Client: The target is a DUF2622 domain-containing protein from Paraburkholderia, possibly just one domain of it: MSRFITRVELYGTPSRQDYDNLHAAMEVRGFARTIRGDNGTVYKLPTATYYGEGLLTPEQVRQQAANAAFSVWNSCAVFTCEAMDSSWSGLELA

The starting design is a 68-residue minibinder: MKNYAGMTFKELSKLSPEELEEGYEQAREAFEAFAGPGGENAKLEKLTDEQWDIMFAYAFLRHLRKQQ

The predicted pose of the binder on its target:
């Protein structure tokens, strides 16, 4: 199960309604505007920034996000990252 | 120095090779300042909007850099 963060930028002069429609289209496809913290508290992500989980590649997630965005606005950028950091950590506990 | 984290993806995608390297280094340094070198100190749910912009600029510029 991989975690993905996706940001969408609508080109031109999108209205607030266009962004509201974007959010609705993204939510229908499983992209949340929130992220759950370690303690179970739910936090809101910035505008047009979405969280998703799945057994998918970043390209597959981007394509699903792009399908959602294009259903509302056909001139946009969609960028998907798997995990915010691609870092590793060596855990050395005593 | 330009504020690359304040740029849209469209603007970032048009950077010259020299600007791309400068932007990548600027975004990486800014990201590591709050998240650590590998991002180990970052908690996604706790990021400010500015920190999200830095993270996306870093991730996107790193993506573009890999395509060279």
């Amino acid at each position: 199960m991989s975690r993905f963060i996706t940001r969408v930028e609508l080109y031109g002069t999108p209205s607030r309604q266009d962004y509201d429609n974007l959010h609705a289209a993204m939510e229908v496809r499983g992209f949340a505007r929130t992220i759950r913290g370690d303690n179970g508290t739910v936090y809101k992500l910035p505008t047009a920034t979405y969280y998703g989980e799945g057994l998918l590649t970043p390209e597959q997630v981007r394509q699903q996000a792009a399908n959602a965005a294009f259903s509302v606005w056909n001139s946009c950028a969609v960028f998907t990252c798997e995990a915010m950091d691609s870092s590793w950590s060596g855990l050395e506990l005593a | 120095m330009k504020n690359y984290a304040g740029m849209t993806f469209k603007e970032l995608s048009k950077l010259s090779p020299e600007e791309l390297e400068e932007g990548y280094e600027q975004a990486r340094e800014a990201f590591e300042a709050f998240a650590g070198p590998g991002g180990e100190n970052a908690k996604l749910e706790k990021l400010t909007d500015e920190q999200w912009d830095i993270m996306f600029a870093y991730a996107f510029l790193r993506h573009l850099r890999k395509q060279q």

Where does it sit?

Consultant: It lies across the target's strands, covering I5, R7, E9, A77 and F79, and reaches loop residues such as Y11, Y43 and P46. The binder's third helix supplies W52, D53, F56, A59, F60 and H63, its first helix adds F9 and K10, and a loop contributes L44 and E45. All structures and binding outcomes here are computed predictions, not measurements.

Client: Taking that design as the template, what do F9L and F31V do?

Consultant: They are predicted to weaken binding greatly, leaving no reliable pose. In the template, binder F9 rests against target R7, E9, A77 and F79, with a backbone hydrogen bond to E9. Leucine may cover that patch poorly. However, F31 in the second helix, though it makes no stable target contact, could support the fold.

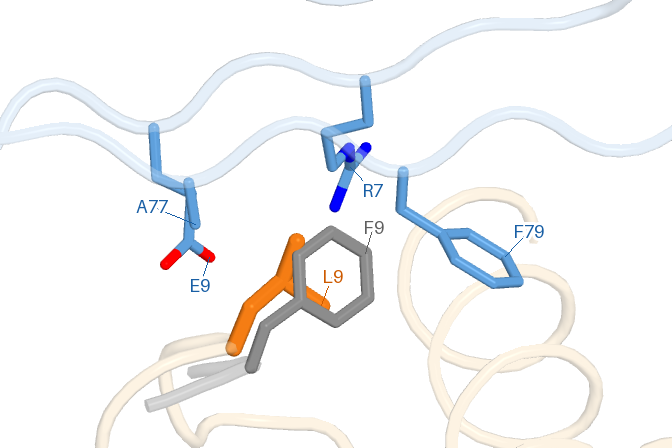
F9L is shown beside target R7, E9, A77 and F79, with the old side chain gray, the new one orange and target residues blue. Here and below, any dashes link polar atoms that lie close in one sampled model; only those that persist from model to model count as bonds in the text.

Client: What about K46Q with R62K?

Consultant: This candidate is predicted to bind more weakly. The binder's loop residue K46 grazes target Y43, and glutamine loses that touch. Position 62, on the third helix, has no lasting target contact as either residue. So small a difference hardly explains the result.

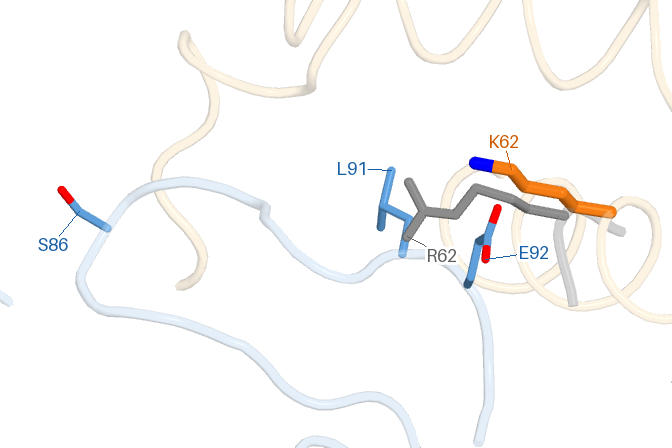
R62K is shown with target S86, L91 and E92.

Client: And G38A with D53A?

Consultant: Predicted binding diminishes sharply, with no dependable placement. Binder D53 forms a salt bridge with target R7, which uncharged alanine cannot do. That is a plausible cause, although replacing the binder's noncontacting G38 could also strain its loop.

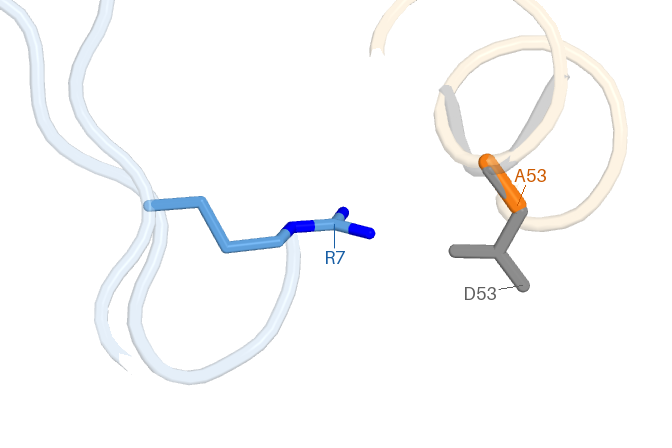
D53A is overlaid on the template's pose beside target R7.

Client: How do G39Y and F56N fare?

Consultant: The pair is predicted to bind far more weakly, and the pose becomes uncertain. Binder F56 spreads over target I5, T6, R7, T49 and F79 at the heart of the site. Small, polar asparagine probably cannot fill that space, though a bulky tyrosine at the binder's noncontacting loop position 39 may add harm.

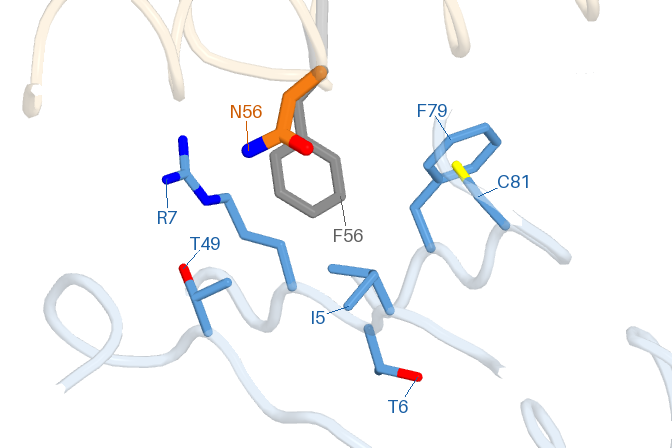
F56N is overlaid on the template's pose among target I5, T6, R7, T49, F79 and C81.

Client: What happens with F31W and E45K?

Consultant: They are predicted to weaken binding severely, with no convincing pose. Binder E45 lies against target G37 and Y43, near the similarly charged D38. Lysine might seem a better electrostatic match, but any benefit could be masked by the larger tryptophan disturbing the binder's second helix.

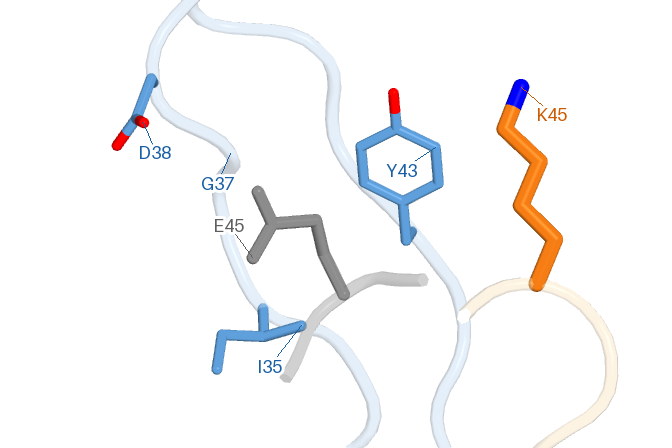
E45K is overlaid on the template's pose near target I35, G37, D38 and Y43.

Client: And L44V with A59L?

Consultant: These are predicted to diminish binding. The pose shifts, and binder position 44 trades target I5 and I35 for W88, while position 59 still meets target F79. Valine may be too short for the old patch, or the added bulk at 59 may displace the helix.

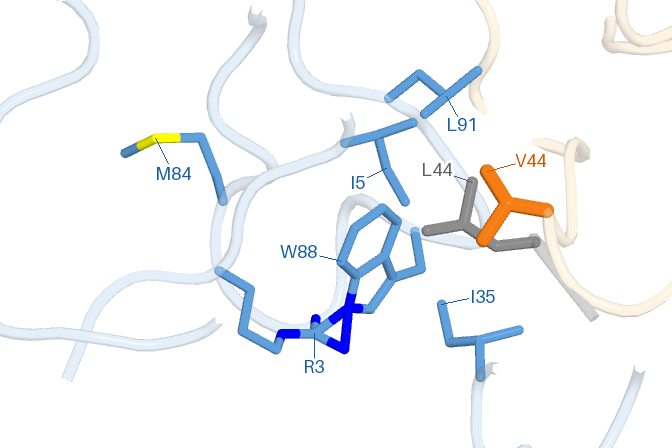
L44V is shown with target R3, I5, I35, M84, W88 and L91.

Client: What do A42L and M55F give?

Consultant: Together they are predicted to strengthen binding, and this candidate becomes the template. Binder M55 has no consistent target contact, but F55 reaches target C81, plausibly extending the third helix's nonpolar face. Loop position 42 stays off the target. The pose also shifts: binder K10 gains a salt bridge with target E92, and binder S13 and F60 meet target W88. Neither substitution can take sole credit.

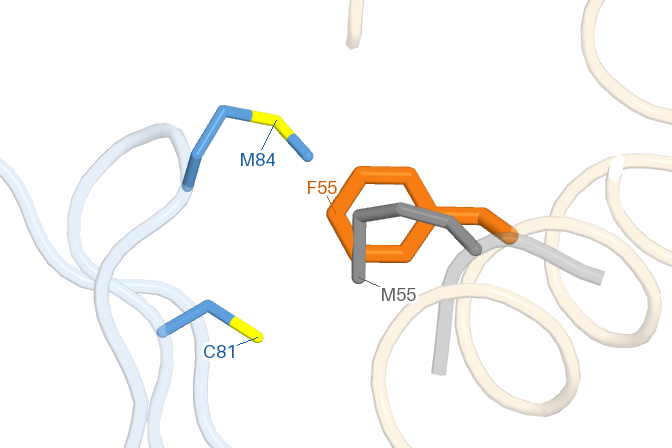
M55F is shown beside target C81 and M84.

Client: What does K10F do to that template?

Consultant: Alone, it is predicted to weaken binding drastically, and no pose is trustworthy. Binder K10 lies along target Y11 while pairing with E92. Phenylalanine has no charge and is less flexible, so this spot seems to suit a long, positively charged side chain.

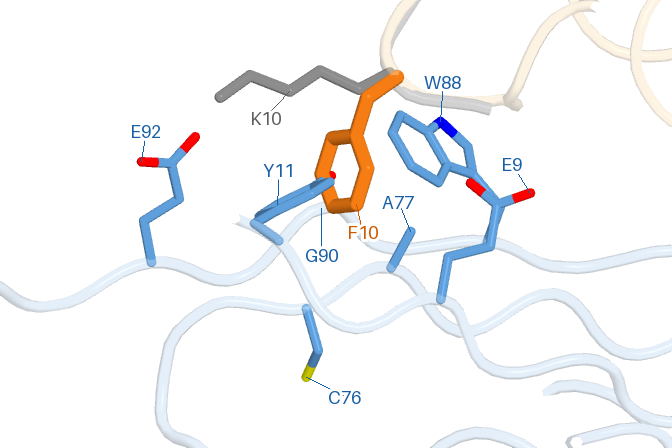
K10F is overlaid on the template's pose near target E9, Y11, C76, A77, W88, G90 and E92.

Client: And F60V?

Consultant: The candidate is predicted to bind much more weakly, without a settled pose. Binder F60 touches the rings of target F79 and W88. Valine is also hydrophobic, but probably too small to replace that broad aromatic surface.

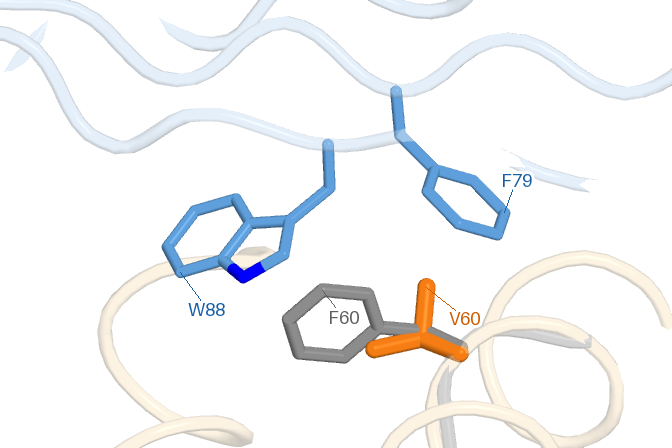
F60V is overlaid on the template's pose beside target F79 and W88.

Client: How about S13D with F60I?

Consultant: Binding is predicted to weaken. Binder I60 keeps target F79 but loses W88, and D13 in the first helix loses W88 too. The binder's K10, R62 and H63 also give up, respectively, a salt bridge to target E92, contact with M84 and a hydrogen bond to S86. Isoleucine may partly stand in for the ring, but its effect is entangled with the new charge.

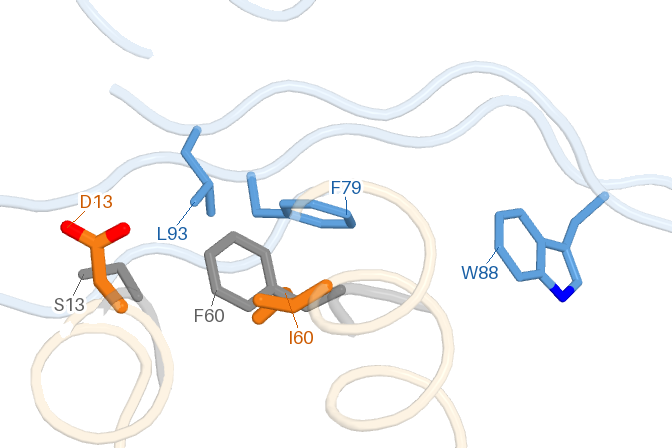
F60I and S13D are shown with target F79, W88 and L93.

Client: What about E45W and H63L?

Consultant: They are predicted to diminish binding heavily, leaving the placement unresolved. Binder H63 touches target F79 and hydrogen-bonds to S86, a bond leucine's side chain cannot make. Tryptophan at binder position 45 could meanwhile crowd target G37 and Y43. Either might be responsible.

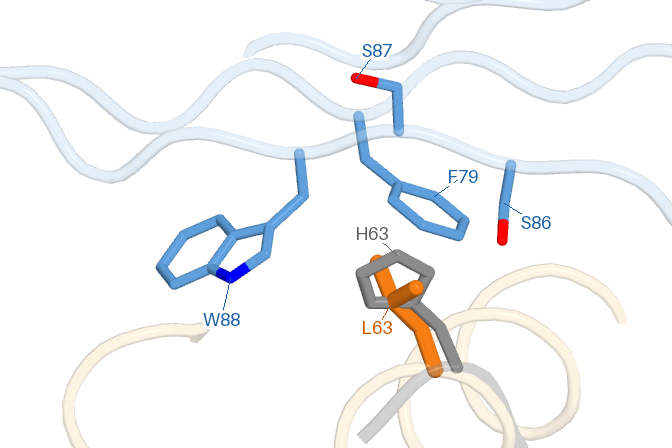
H63L is overlaid on the template's pose near target F79, S86, S87 and W88.

Client: And F56Q by itself?

Consultant: It is predicted to bind far more weakly, with no credible pose. Here binder F56 covers target I5, R7, T49 and F79. Glutamine puts a polar amide where the ring was, and this isolated substitution suggests the spot needs a large nonpolar group.

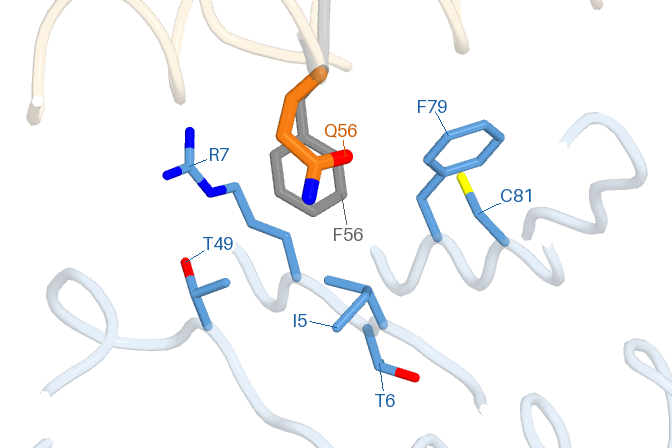
F56Q is overlaid on the template's pose among target I5, T6, R7, T49, F79 and C81.

Client: What does F60M do?

Consultant: Predicted binding weakens greatly, and the pose is again uncertain. Methionine is long and hydrophobic, but lacks the flat face binder F60 offers target F79 and W88. Alongside valine and isoleucine, it suggests that ring shape matters here.

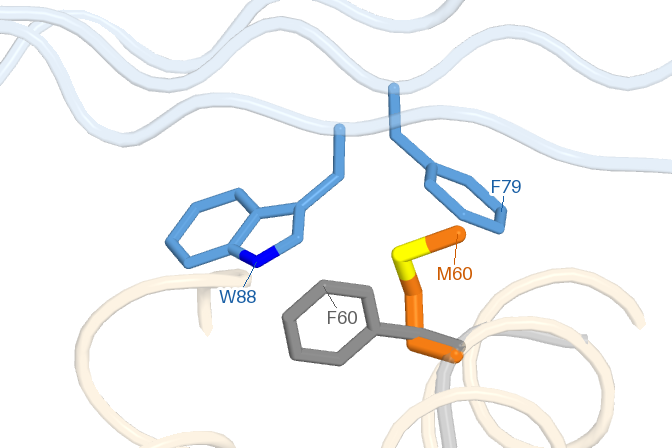
F60M is overlaid on the template's pose beside target F79 and W88.

Client: And F9Y with F56H?

Consultant: This pair is predicted to diminish binding sharply, with no reliable placement. Both keep a ring but add polarity: a hydroxyl where binder F9 meets target R7, E9, A77 and F79, and ring nitrogens where F56 covers target I5 and its neighbours. Burying either could be costly.

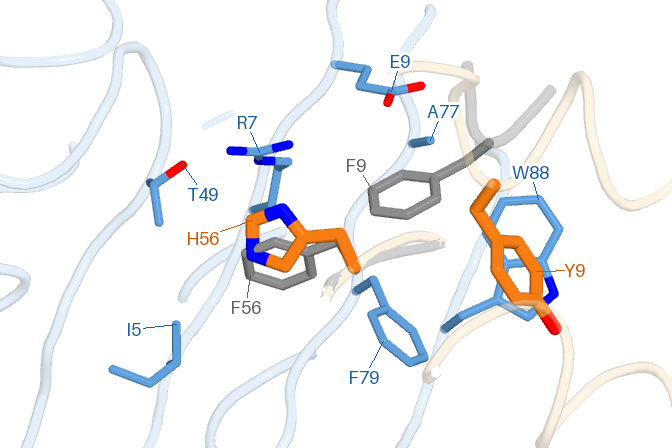
F9Y and F56H are overlaid on the template's pose with target I5, R7, E9, T49, A77, F79 and W88.

Client: How do G23A and L44M fare?

Consultant: They are predicted to boost binding, and both enter the template. Binder M44 keeps leucine's contacts with target I5 and I35, perhaps fitting more flexibly. A23 stays off the target, but alanine may stabilize the second helix better than glycine. Binder T8 now meets target E9 and binder F56 regains target T6, while binder R62 loses a hydrogen bond to the backbone of target M84. Which substitution helps is unresolved.

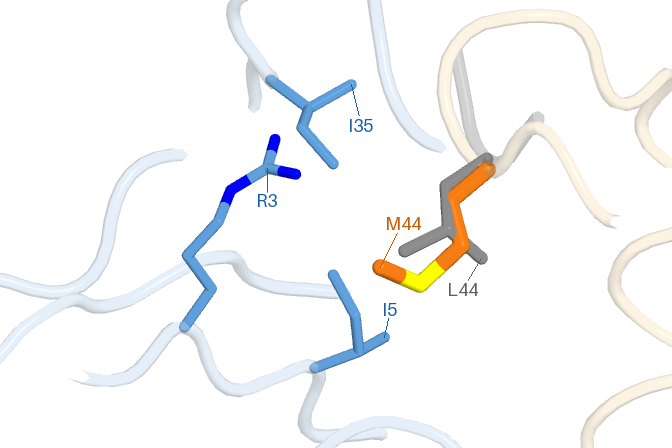
L44M is shown with target R3, I5 and I35.

Client: What about P37K and W52L?

Consultant: The candidate is predicted to bind much more weakly. Binder W52 spans target I5, L45 and P46, whereas the leucine version has no dependable pose. Losing the large indole may leave a gap, although replacing the binder's noncontacting P37 could also loosen its loop.

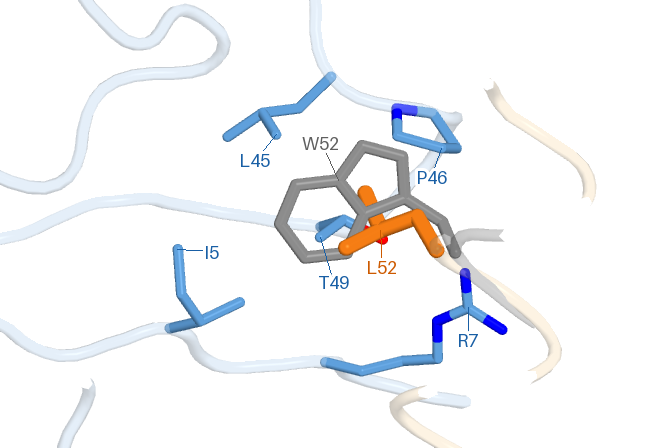
W52L is shown with target I5, R7, L45, P46 and T49.

Client: And F9L with A59D?

Consultant: These are predicted to weaken binding severely, with no convincing pose. Leucine again removes the binder's ring from target R7, E9, A77 and F79. Aspartate at binder position 59 puts a charge against the nonpolar target F79, which is probably unfavorable too.

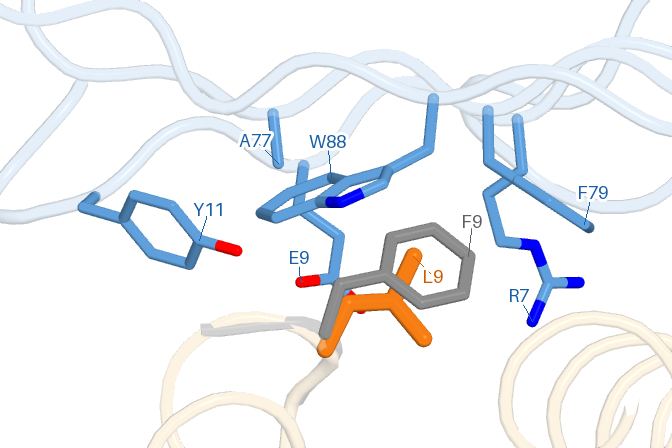
F9L is overlaid on the template's pose near target R7, E9, Y11, A77, F79 and W88.

Client: What does R62K do alone?

Consultant: It is predicted to bind more tightly and is carried forward. Binder R62 rests against target M84, whereas lysine only brushes target L91 and L93. The pose shifts: binder M44 gains target W88, binder S13 and F60 lose it, and the salt bridge from binder K10 to target E92 disappears. These contacts do not clearly explain the gain. The earlier loss with this substitution may reflect K46Q or the different template.

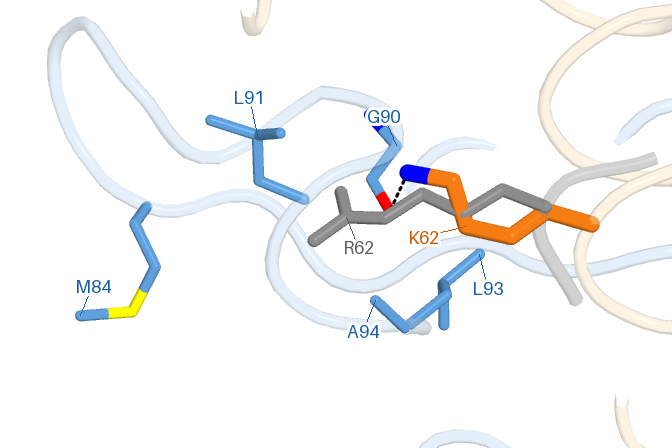
R62K is shown with target M84, G90, L91, L93 and A94.

Client: Which design is best overall?

Consultant: That last candidate, carrying G23A, A42L, L44M, M55F and R62K. It is predicted to bind far more tightly than the starting design, with a confidently modelled interface: MKNYAGMTFKELSKLSPEELEEAYEQAREAFEAFAGPGGENLKMEKLTDEQWDIFFAYAFLKHLRKQQ

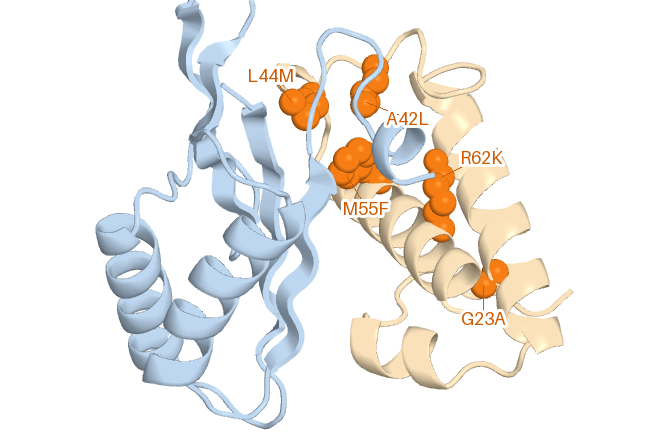
The whole final complex shows the target in pale blue, the binder in pale orange and the side chains that differ from the start as orange spheres.

Client: So what does this target want from a binder?

Consultant: The predictions favor an aromatic face over its strands. The clearest cases are binder F56, over target I5, R7, T49 and F79, and binder F60, against target F79. Paired substitutions also support, less directly, binder F9 near target A77 and F79, W52 against target L45 and P46, and F55 against target C81 and W88.

Around that core, they favor keeping binder K10 beside target Y11, an acidic D53 opposite target R7, and a small A59 and H63 next to target F79. A long hydrophobic M44 appears to suit target I35 and W88, while the preference for binder K62 may depend on context.

They argue against polar replacements at binder position 56, nonaromatic ones at 60 and phenylalanine at 10. More tentatively, they disfavor shrinking the binder's other contacting rings, removing D53's charge or burying a charge against target F79.